Q: The target is molybdopterin-guanine dinucleotide biosynthesis protein B from Pseudomonadota, possibly one domain of it, and the binder is an antibody Fv. Where does the starting design sit? The sequences are below, numbered sequentially along each chain.
Target: MNPPVVCFVGPSGSGKTTLLEKVVAILSNQGIKVATLKQTHHPVEWDTPGKDTFRMRRAGAAVTLLATPHATFLAQPAAAPQPLEALLPLLPPADLVLAEGFKSSPFPKLAVLRAAHPWNPGDLIHVVALACDLPPSDAPWRHLDINAPAAVAAWLQERLP
Starting binder, VH then VL: VH: EVQLVESGGGLVQPGGSLRLSCAASGFTFSSYPMHWVRQAPGKGLEWVASIIVPSGKTSYADSVKGRFTISADTSKNTAYLQMNSLRAEDTAVYYCARPGENLRTYMYFLYWGQGTLVTVSS VL: DIQMTQSPSSLSASVGDRVTITCRASQSFIYFIAWYQQKPGKAPKLLIYSATDLQSGVPSRFSGSRSGTDFTLTISSLQPEDFATYYCQQAYSTPYTFGQGTKVEIK

This is the structural model for those sequences.
């Protein structure tokens, strides 16, 4: 059973991360199991140099898993960026997957748009709505208020199967 | 109720032109991409063209690129397929299609019209 | 372009038979697969999407499965209304491509 997936897309400074964080909190407080994914083009070191897991990765481990009493952390090297659908099997069961990025995927997209950081979502497939502070006059998509995350969360819930 | 109704098919000579229409009702037309899919007699399904109605962005199969133009008129809730330089191999039933409305089906062709026949023959 | 190779091109079966139709994608990790049923003179009808998900209103005797780039449509107990042509389709990228079709005929 495949979870519904929505990608929050927009450039740096569009406010997509802030909106996504608030939407996750609202949905989670309502008992919806939300999984999140993020695509970044920046190198990121998530582990602490000198710790056991960091040392195993540097020694060439094909995969490293750290289990704590409260969380599980999995690190897999990748030769290339992975498409969103290849990452879904890594997720535990969820009611909804909210991804940050993955604008080229076939999954539905919520385009996050601020007038101060203009961009054109018209080149993307499957844009289902705009979350914006100032609705563009020539964009007939459904407009959602970027500053009203409860309305965005409600809009998403109406489109769950 | 979502409805898609194709019209404008008929008999046309090779090299001729024809414009197909897909009249849409029962949904917010500007919220969905629209697609044309064709089926030659006794053959399988072939995707022809798509339009992202909100932006006007289009894409085409290589077999029709440069000859066919997909467009949409949101004031009439209608998508169009302008077919120029028609060839015998363009003979087919032409369907318009729309994706599903929920987050799991939005990528797939859920709603189809009944089709309109285009015959390209001397 | 992603090619979808569907087999068999036709099969004969009796009511109550288990029927299996296979579609192979030319690329690994294809997830965006739909199955359609088409009866003569009618538009295609969506049966399965995302390789395994059953469309609303489709009988539970239809199921989809995936193994790598191989996708399978199964009818667990064929009914008289199931004699039709079946198509797989990739929805990953343009050009969206269909398998060649499988005609399921009464034996």
């Amino acid at each position: 059973m495949n979870p519904p997936v929505v990608c929050f897309v927009g450039p740096s400074g569009s406010g997509k991360t802030t909106l996504l964080e608030k939407v996750v909190a609202i949905l989670s407080n309502q008992g919806i199991k939300v999984a999140t994914l993020k695509q970044t083009h920046h190198p990121v070191e998530w582990d602490t140099p000198g710790k056991d897991t960091f040392r195993m990765r540097r020694a060439g481990a094909a995969v490293t898993l750290l289990a704590t009493p409260h969380a599980t952390f999995l690190a897999q090297p990748a030769a290339a960026p992975q498409p969103l659908e290849a990452l879904l099997p890594l997720l535990p069961p969820a009611d909804l997957v909210l991804a940050e990025g993955f604008k080229s995927s076939p999954f539905p997209k919520l385009a996050v748009l601020r007038a101060a950081h203009p961009w054109n979502p018209g080149d993307l497939i499957h844009v289902v709505a705009l979350a914006c502070d100032l609705p563009p006059s020539d964009a007939p998509w459904r407009h959602l208020d970027i500053n009203a995350p409860a309305a965005v969360a409600a809009w998403l819930q109406e489109r769950l199967p | 109720e979502v409805q898609l109704v194709e019209s404008g098919g008929g008999l046309v000579q090779p090299g001729g032109s024809l414009r197909l229409s897909c009249a849409a009702s029962g949904f917010t037309f500007s919220s969905y991409p629209m697609h044309w899919v064709r089926q030659a007699p006794g053959k399988g399904l072939e995707w022809v063209a798509s339009i992202i109605v909100p932006s006007g962005k289009t894409s085409y199969a290589d077999s029709v690129k440069g000859r066919f133009t997909i467009s949409a008129d949101t004031s009439k809730n209608t998508a169009y397929l302008q077919m120029n330089s028609l060839r015998a191999e363009d003979t087919a039933v032409y369907y318009c299609a729309r994706p599903g409305e929920n987050l799991r089906t939005y990528m797939y062709f859920l709603y189809w019209g009944q089709g309109t026949l285009v015959t390209v023959s001397s | 372009d992603i090619q979808m190779t569907q087999s068999p091109s036709s099969l004969s079966a009796s009511v109550g038979d288990r029927v299996t139709i296979t579609c192979r994608a030319s690329q690994s990790f294809i997830y965006f697969i739909a199955w359609y049923q088409q009866k003569p003179g009618k538009a295609p009808k969506l049966l399965i999407y995302s390789a395994t998900d059953l469309q609303s209103g489709v009988p539970s005797r239809f199921s989809g499965s995936r193994s790598g780039t191989d996708f399978t449509l199964t009818i667990s107990s064929l009914q008289p209304e199931d004699f039709a042509t079946y198509y797989c389709q990739q929805a990953y990228s343009t050009p969206y491509t269909f398998g060649q079709g499988t005609k399921v005929e009464i034996k």

A: In the model, it covers a patch built from the N-terminal stretch around Asn2 and Pro4, the segment Pro106 to Pro108, the loop from Gly122 to Val128, Pro140 and Trp141, and the helix residues Glu85 and Arg159. Proline and other nonpolar side chains dominate, with a few polar groups among them. Every effect on binding described here comes from computed structures, not from a laboratory measurement. Binder residues carry the prefix H: or L:; residues without a prefix belong to the target.

Q: Step one changes CDR-H3, at a methionine resting against Phe107, Pro108 and His126. What does H:M107I do?

A: It is expected to reduce affinity sharply, so the reference stays as it was. The model no longer places the complex reliably, and no contacts can be read for H:Ile107. Both side chains are hydrophobic, so greasiness alone is not enough; the stiffer, branched shape of isoleucine may suit this spot less well than flexible methionine.

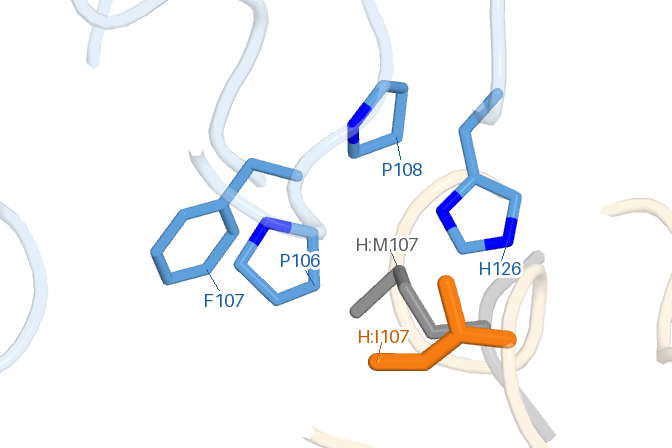
H:M107I beside target residues Pro106, Phe107, Pro108 and His126, with the old side chain gray, the new one orange and the target blue. Throughout, dashed lines are the polar contacts of just the one model drawn; some don't hold up in repeat predictions, and the text doesn't count them.

Q: Step two makes three changes, H:S31A+H:P33I in CDR-H1 and L:I30Y in CDR-L1. None of the original residues has a steady target contact. How does the set fare?

A: It ranks higher, and all three changes are carried forward. H:Ala31 now touches Pro140, H:Ile33 meets Ile125, and L:Tyr30 lies against Glu85, Leu88 and Pro89. H:Ser55 also gains a hydrogen bond to Asp123. New nonpolar and aromatic contact probably helps, but the changes came together, so none can take the credit alone.

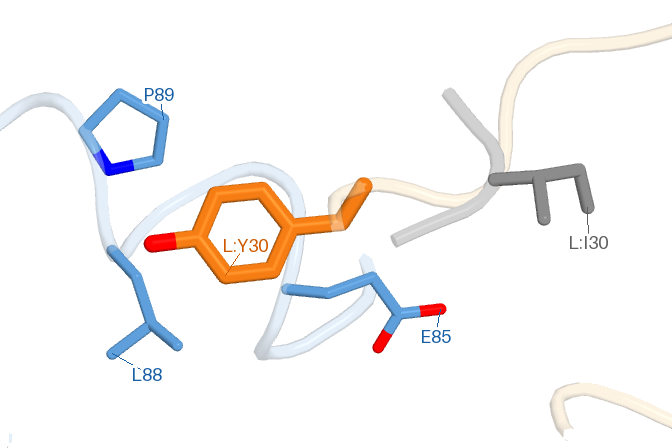
L:I30Y with target residues Glu85, Leu88 and Pro89.

Q: Step three combines H:A31S+H:E101D+H:M107A+L:Y30I. What happens in the two heavy-chain loops and CDR-L1?

A: The calculation strongly disfavors this set, and the reference is kept. H:Ala107 makes only faint contact with Pro106 and His126, where methionine also covered Phe107. L:Ile30 keeps Pro89 but gives up Glu85 and Leu88. H:Ser31 still touches Pro140, and H:101 has no steady contact in either form. Lost side-chain bulk at H:107 is a likely contributor, though the set doesn't isolate it.

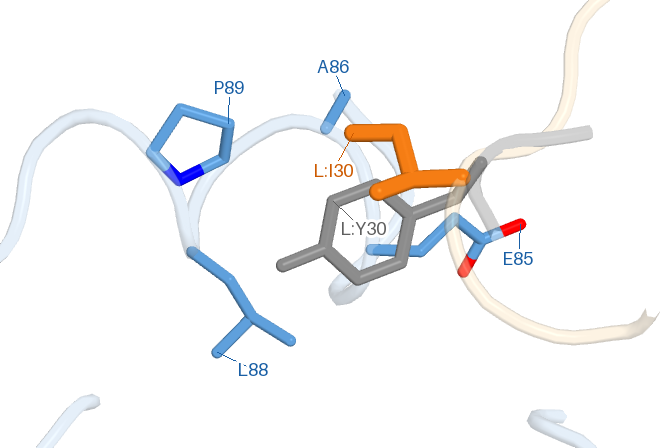
L:Y30I with target residues Glu85, Ala86, Leu88 and Pro89.

Q: Step four is a single change in CDR-H2, where H:Ile52 touches Ile125. Does H:I52F improve on it?

A: No, it scores far below the reference, which stands. H:Phe52 turns to Val127 and Trp141 and leaves Ile125. Around it, H:Ala31 loses Pro140, H:Ile33 loses Ile125, and H:Ser55 loses its hydrogen bond to Asp123. The larger aromatic ring probably doesn't fit without disturbing its neighbors.

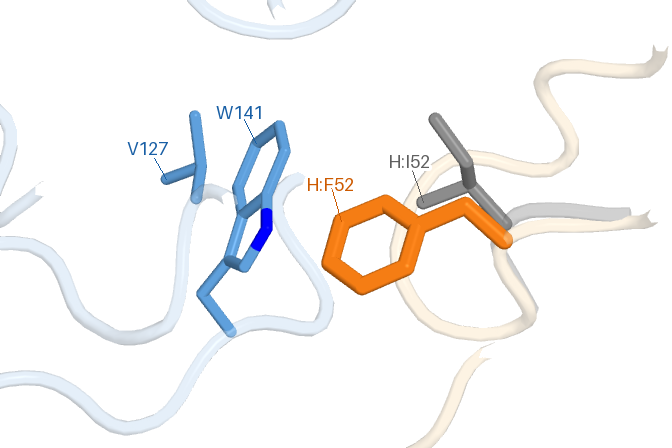
H:I52F with target residues Val127 and Trp141, the old binder laid onto the new pose.

Q: Step five returns to CDR-H3, where H:Tyr106 rests against His126 and Val128. What does H:Y106R bring?

A: It is predicted to be advantageous, and arginine joins the reference. H:Arg106 keeps both neighbors, adds contact with Pro108, and its side chain hydrogen-bonds to the backbone of Val127. Its own backbone also bonds to His126. As the only change made, it earns the predicted gain, plausibly because a long, polar side chain can combine surface contact with hydrogen bonding.

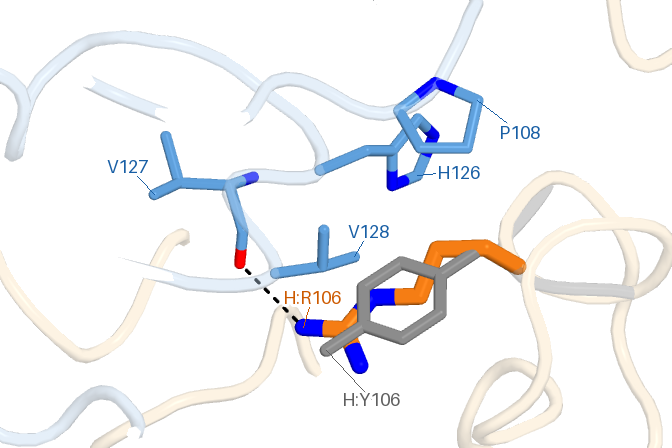
H:Y106R with target residues Pro108, His126, Val127 and Val128.

Q: Step six tries H:I33P+H:R106Y+L:Y30I, touching CDR-H1, CDR-H3 and CDR-L1. Where does that leave the design?

A: Far below the reference, by the calculation, so nothing is adopted. H:Pro33 loses Ile125, H:Tyr106 keeps only His126 and forfeits the hydrogen bonds, and L:Ile30 retains Glu85 but not Leu88 or Pro89. L:Asp53 also lets go of Asn2. Losing polar and nonpolar contacts together fits the drop, whose shares can't be divided.

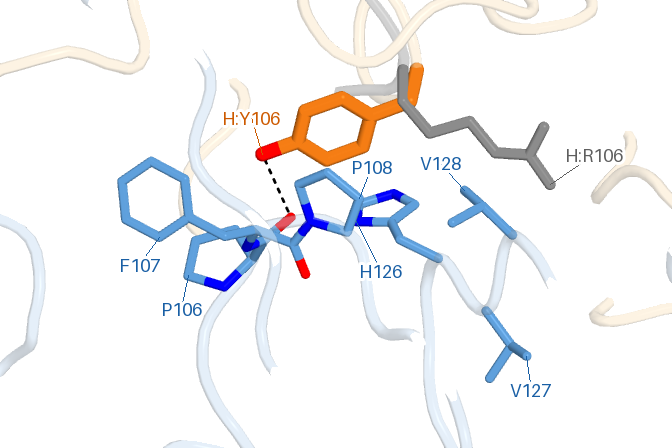
H:R106Y with target residues Pro106, Phe107, Pro108, His126, Val127 and Val128.

Q: Step seven joins H:S30G+H:P54V+H:P99E+H:N102S, in all three heavy-chain CDRs. What do the new residues meet?

A: The set ranks higher and becomes the reference. H:Val54 keeps Pro140 and Trp141, as proline did, and adds Gly122. H:Glu99 gains a hydrogen bond to His126, where H:Pro99 had no steady contact. H:Gly30 grazes Pro140 much as serine did, and H:102 stays without steady contact. The new polar partner for His126 is a plausible help, but the gain belongs to the set.

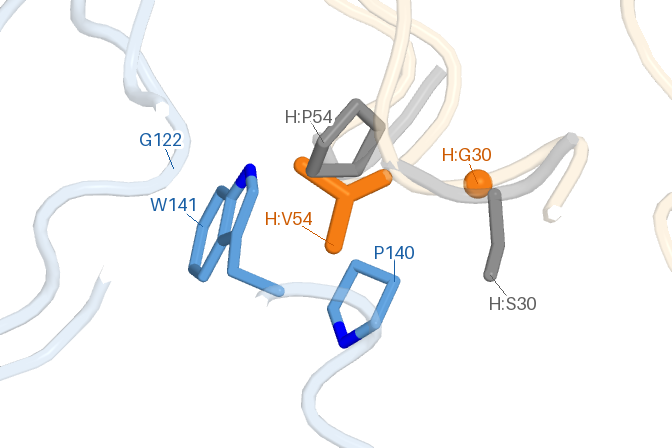
H:P54V and H:S30G with target residues Gly122, Pro140 and Trp141.

Q: Step eight trims CDR-H1 with H:I33A. Is the contact with Ile125 needed?

A: Apparently not: the change is predicted to be tolerated, with no clear shift either way, and H:Ile33 stays in the reference. H:Ala33 is too short to keep steady contact with Ile125. Meanwhile H:Ser55 touches Asp123 and H:Arg104 touches Pro161, which may offset the loss.

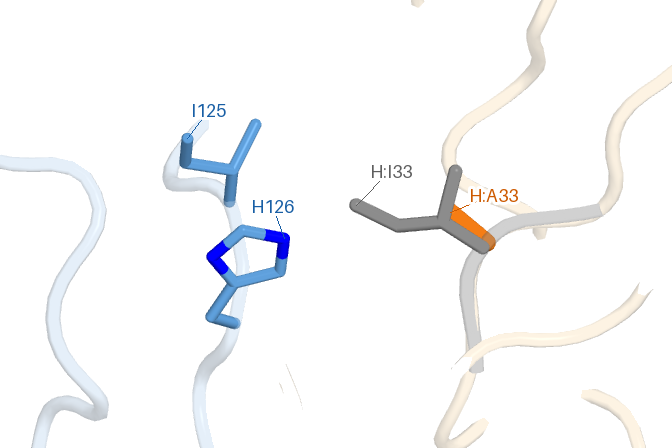
H:I33A with target residues Ile125 and His126.

Q: Step nine makes H:L103E+L:D53V+L:Y92F. In the reference, H:Leu103 in CDR-H3 touches Pro4, Val6, Pro108, Val128 and Arg159; L:Asp53 in CDR-L2 hydrogen-bonds to Asn2; and L:Tyr92 in CDR-L3 hydrogen-bonds to Glu85. What follows?

A: A severe predicted loss, with the reference unchanged. The complex can't be placed dependably, so the fate of each contact is unknown. Putting a charged glutamate among mostly nonpolar neighbors is a reasonable suspect, while valine and phenylalanine both remove polar groups that had served as hydrogen-bonding partners. The three effects can't be separated.

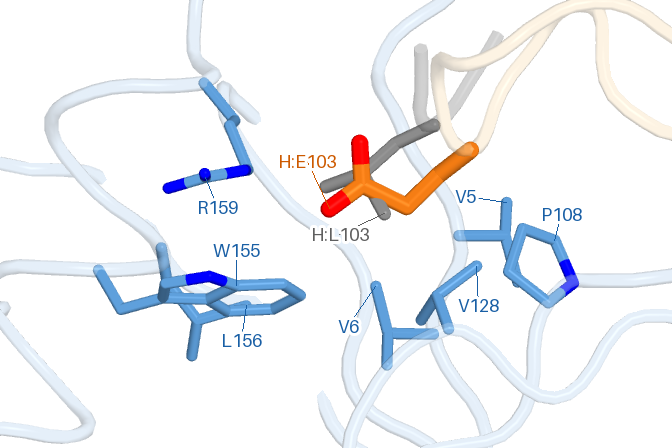
H:L103E with target residues Val5, Val6, Pro108, Val128, Trp155, Leu156 and Arg159, the variant laid onto the earlier design's pose.

Q: Step ten alters both chains, with H:T28R+H:E99D+L:Y31G+L:F32W. H:Thr28 touches Pro140, H:Glu99 bonds to His126, L:Tyr31 covers Asn2 and Phe107, and L:Phe32 lies against Glu85, Pro106 and Phe107. Does the set hold?

A: It ranks far lower, and none of it is kept. Again the model gives no trustworthy arrangement, so contacts can't explain the result directly. Glycine has no side chain to replace the tyrosine's, and tryptophan is bulkier than phenylalanine; either could matter, but neither is tested alone.

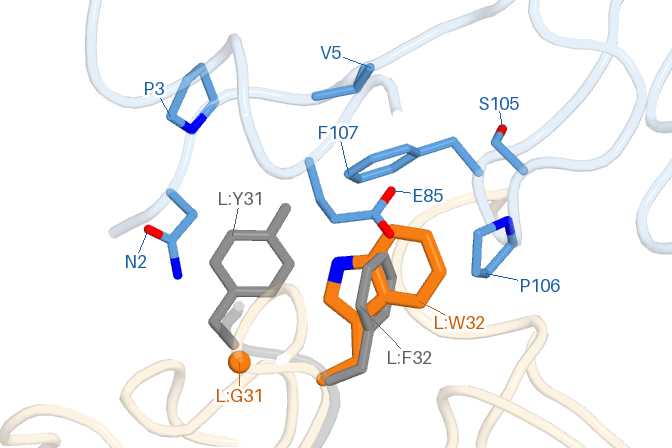
L:F32W and L:Y31G with target residues Asn2, Pro3, Val5, Glu85, Ser105, Pro106 and Phe107, the variant laid onto the earlier design's pose.

Q: Step eleven is H:S55I+H:R106K+L:Y31F+L:T52H. H:Ser55, in CDR-H2, hydrogen-bonds to the backbone of Gly122 and to Asp123; L:Thr52, in CDR-L2, bonds to Asn2. What survives?

A: Much of the interface, yet the set is predicted to be highly damaging and the reference holds. H:Lys106 keeps arginine's listed contacts, L:Phe31 keeps Asn2 and Phe107, and L:His52 keeps its bond to Asn2. H:Ile55 still touches Gly122 but loses both hydrogen bonds, as a nonpolar side chain must. That is the clearest local loss, though not a proven cause.

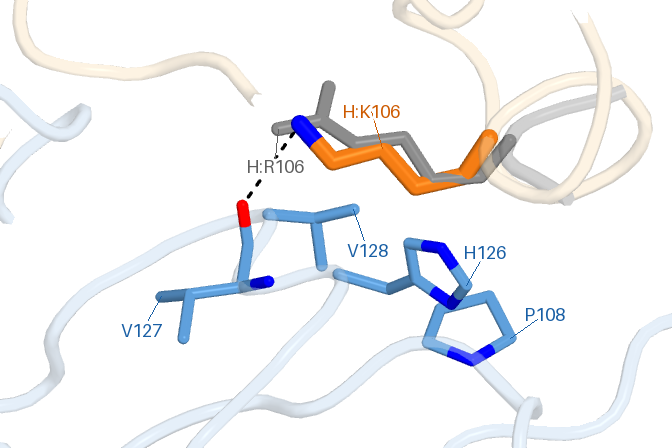
H:R106K with target residues Pro108, His126, Val127 and Val128.

Q: Step twelve tests H:T28N+H:L103T+L:S50T. L:Ser50, in CDR-L2, bonds to Asn2 through its backbone. Can more polar side chains serve here?

A: Not in this combination, which is expected to reduce affinity strongly; the reference remains. H:Asn28 and L:Thr50 each gain a side-chain hydrogen bond, to the Pro140 backbone and to Asn2. H:Thr103 gains Trp155 but loses Pro4 and Val128, and H:Glu99 loses His126. The smaller, more polar threonine may fill the nonpolar site less well than leucine.

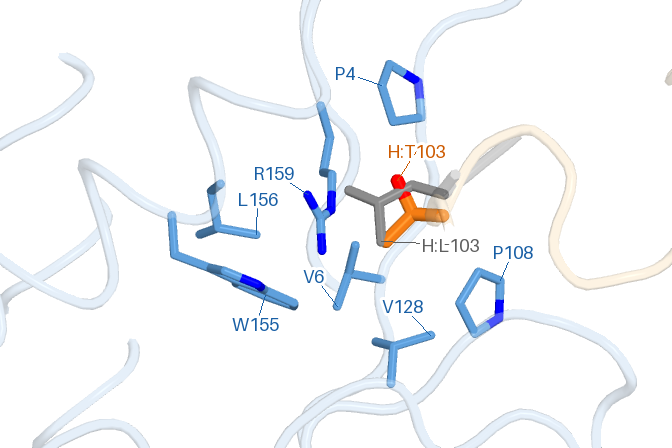
H:L103T with target residues Pro4, Val6, Pro108, Val128, Trp155, Leu156 and Arg159.

Q: Step thirteen isolates CDR-L1 with L:Y30N. The tyrosine touches Glu85, Leu88, Pro89 and Phe107. Must it be aromatic?

A: The calculation says no: the design ranks level with the reference, which keeps its tyrosine. L:Asn30 loses Leu88, Pro89 and Phe107 but still touches Glu85, and its side chain hydrogen-bonds to that residue's backbone. The polar contact may make up for the lost aromatic surface.

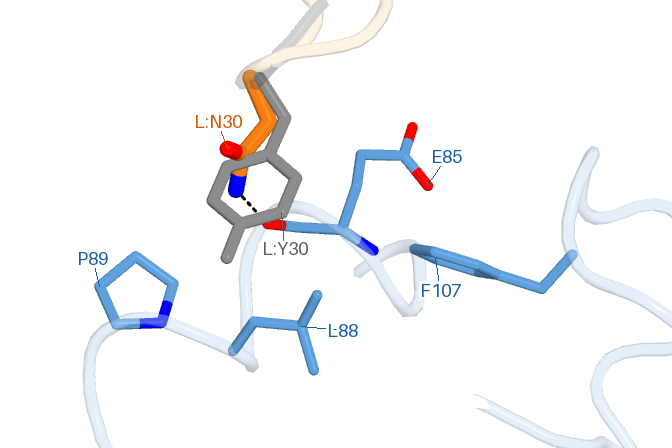
L:Y30N with target residues Glu85, Leu88, Pro89 and Phe107.

Q: Step fourteen combines H:V54A+H:R106S+L:F32L+L:Y92Q. What do these replacements leave in place?

A: The set scores below the reference, a plain loss rather than a large one, and isn't adopted. H:Ala54 keeps only Trp141. H:Ser106 loses the side-chain bond to Val127, though its backbone bonds to His126. L:Leu32 and L:Gln92 both keep part of the old contact. Shorter side chains reaching less of the surface would fit the result, without singling out one position.

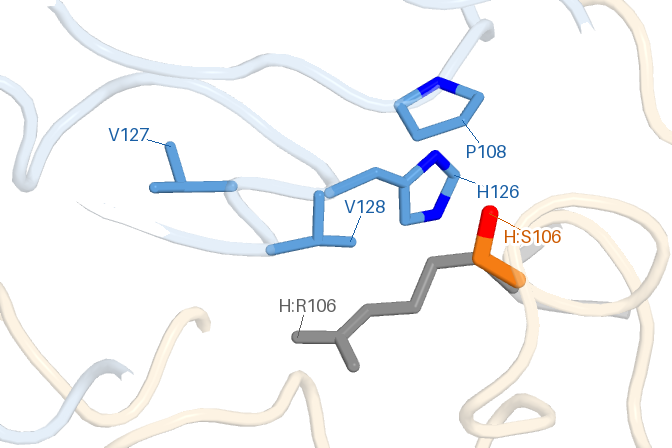
H:R106S with target residues Pro108, His126, Val127 and Val128.

Q: Step fifteen isolates CDR-L3 with L:Y92N. How much rides on the tyrosine's bond to Glu85 and its contact with Pro106?

A: Little, it seems, since the change is predicted to be neutral; the reference keeps tyrosine. L:Asn92 only grazes Glu85 and Pro106, and the hydrogen bond is gone. L:Tyr31 now touches Glu85 and H:Arg104 touches Pro161, so neighboring residues may compensate.

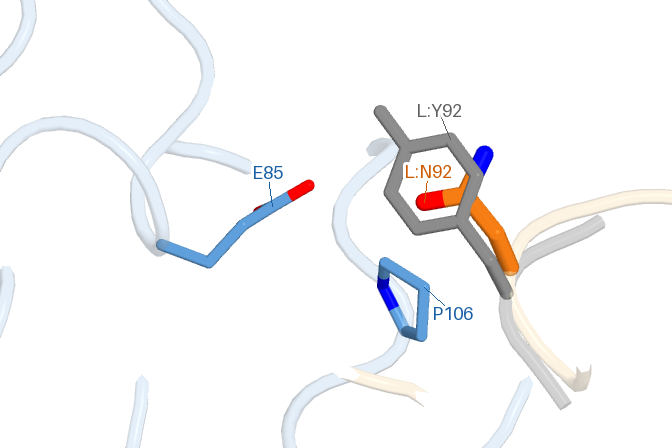
L:Y92N with target residues Glu85 and Pro106.

Q: Step sixteen places an acid in CDR-H2 with H:V54D, where valine touches Gly122, Pro140 and Trp141. Is the charge accepted?

A: It is strongly disfavored by the calculation, and valine stays. H:Asp54 keeps Trp141 alone, H:Ile52 loses Asp123, and L:Thr52 loses its bond to Asn2. A charged side chain is a poor match for the nonpolar surface of Pro140 and Trp141, which probably accounts for much of the damage from this lone change.

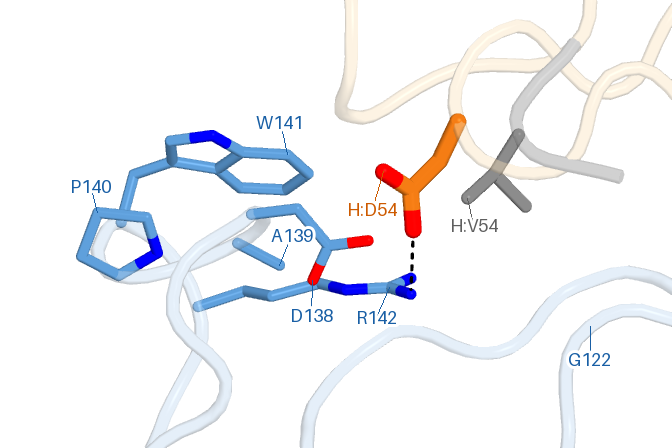
H:V54D with target residues Gly122, Asp138, Ala139, Pro140, Trp141 and Arg142.

Q: Step seventeen makes H:M107H+L:Y30M+L:Y31V. Can histidine take methionine's place while both CDR-L1 tyrosines are replaced?

A: The set ranks far below the reference, which is unchanged. H:His107 gains a side-chain bond to the backbone of Pro106 and touches Phe107, but loses Pro108 and His126. L:Met30 and L:Val31 have no steady target contact, and L:Thr52 and L:Asp53 lose hydrogen bonds to Asn2. The weakened light-chain contact fits the outcome, but the causes remain mixed.

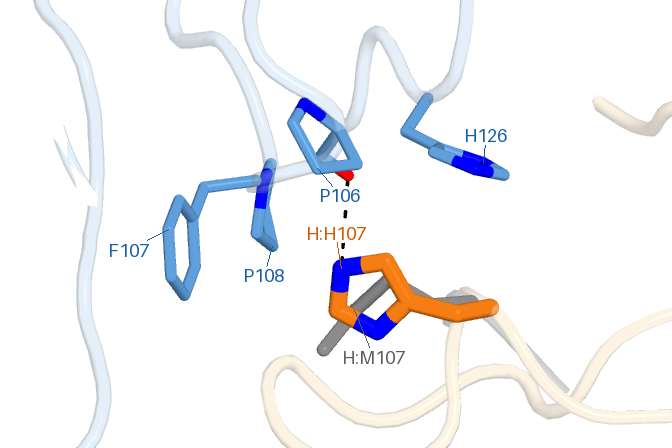
H:M107H with target residues Pro106, Phe107, Pro108 and His126.

Q: Which design stands at the end, and how does it compare with the start?

A: The best is the design reached at step seven, predicted to rank far above the start. It carries H:S30G+H:S31A+H:P33I+H:P54V+H:P99E+H:N102S+H:Y106R+L:I30Y.
Final binder, VH then VL: VH: EVQLVESGGGLVQPGGSLRLSCAASGFTFGAYIMHWVRQAPGKGLEWVASIIVVSGKTSYADSVKGRFTISADTSKNTAYLQMNSLRAEDTAVYYCAREGESLRTRMYFLYWGQGTLVTVSS VL: DIQMTQSPSSLSASVGDRVTITCRASQSFYYFIAWYQQKPGKAPKLLIYSATDLQSGVPSRFSGSRSGTDFTLTISSLQPEDFATYYCQQAYSTPYTFGQGTKVEIK

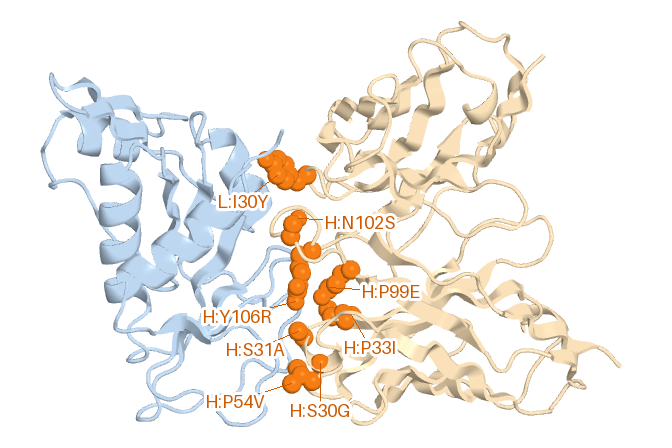
The whole final complex, with the target pale blue, the binder pale orange and the side chains that differ from the start shown as orange spheres.

Q: What does this target want from a binder?

A: The predictions favor a mostly nonpolar surface with a few well-placed polar groups. In CDR-H3, H:107 wants methionine: isoleucine alone is strongly disfavored, and alanine and histidine fail in mixed sets. H:103 appears to want leucine among Pro4, Val6, Pro108 and Val128, though glutamate and threonine were tried only in company. H:106 favors arginine over tyrosine, as a single change shows; lysine and serine appear only in losing sets.

In CDR-H2, keep H:52 as isoleucine rather than bulky phenylalanine, and H:54 small and nonpolar, avoiding aspartate beside Pro140 and Trp141. A hydrogen-bonding serine at H:55 looks useful near Gly122 and Asp123, but that rests on a mixed set. So does glutamate at H:99, facing His126.

The light chain holds Asn2 through L:50, L:52 and L:53, and aromatic residues at L:31 and L:32 cover Phe107 and its surroundings; their separate worth is untested. There is more freedom at H:33, L:30 and L:92, where alanine, asparagine and asparagine, respectively, are tolerated as single changes. A visible contact, then, is not always one the predicted affinity depends on.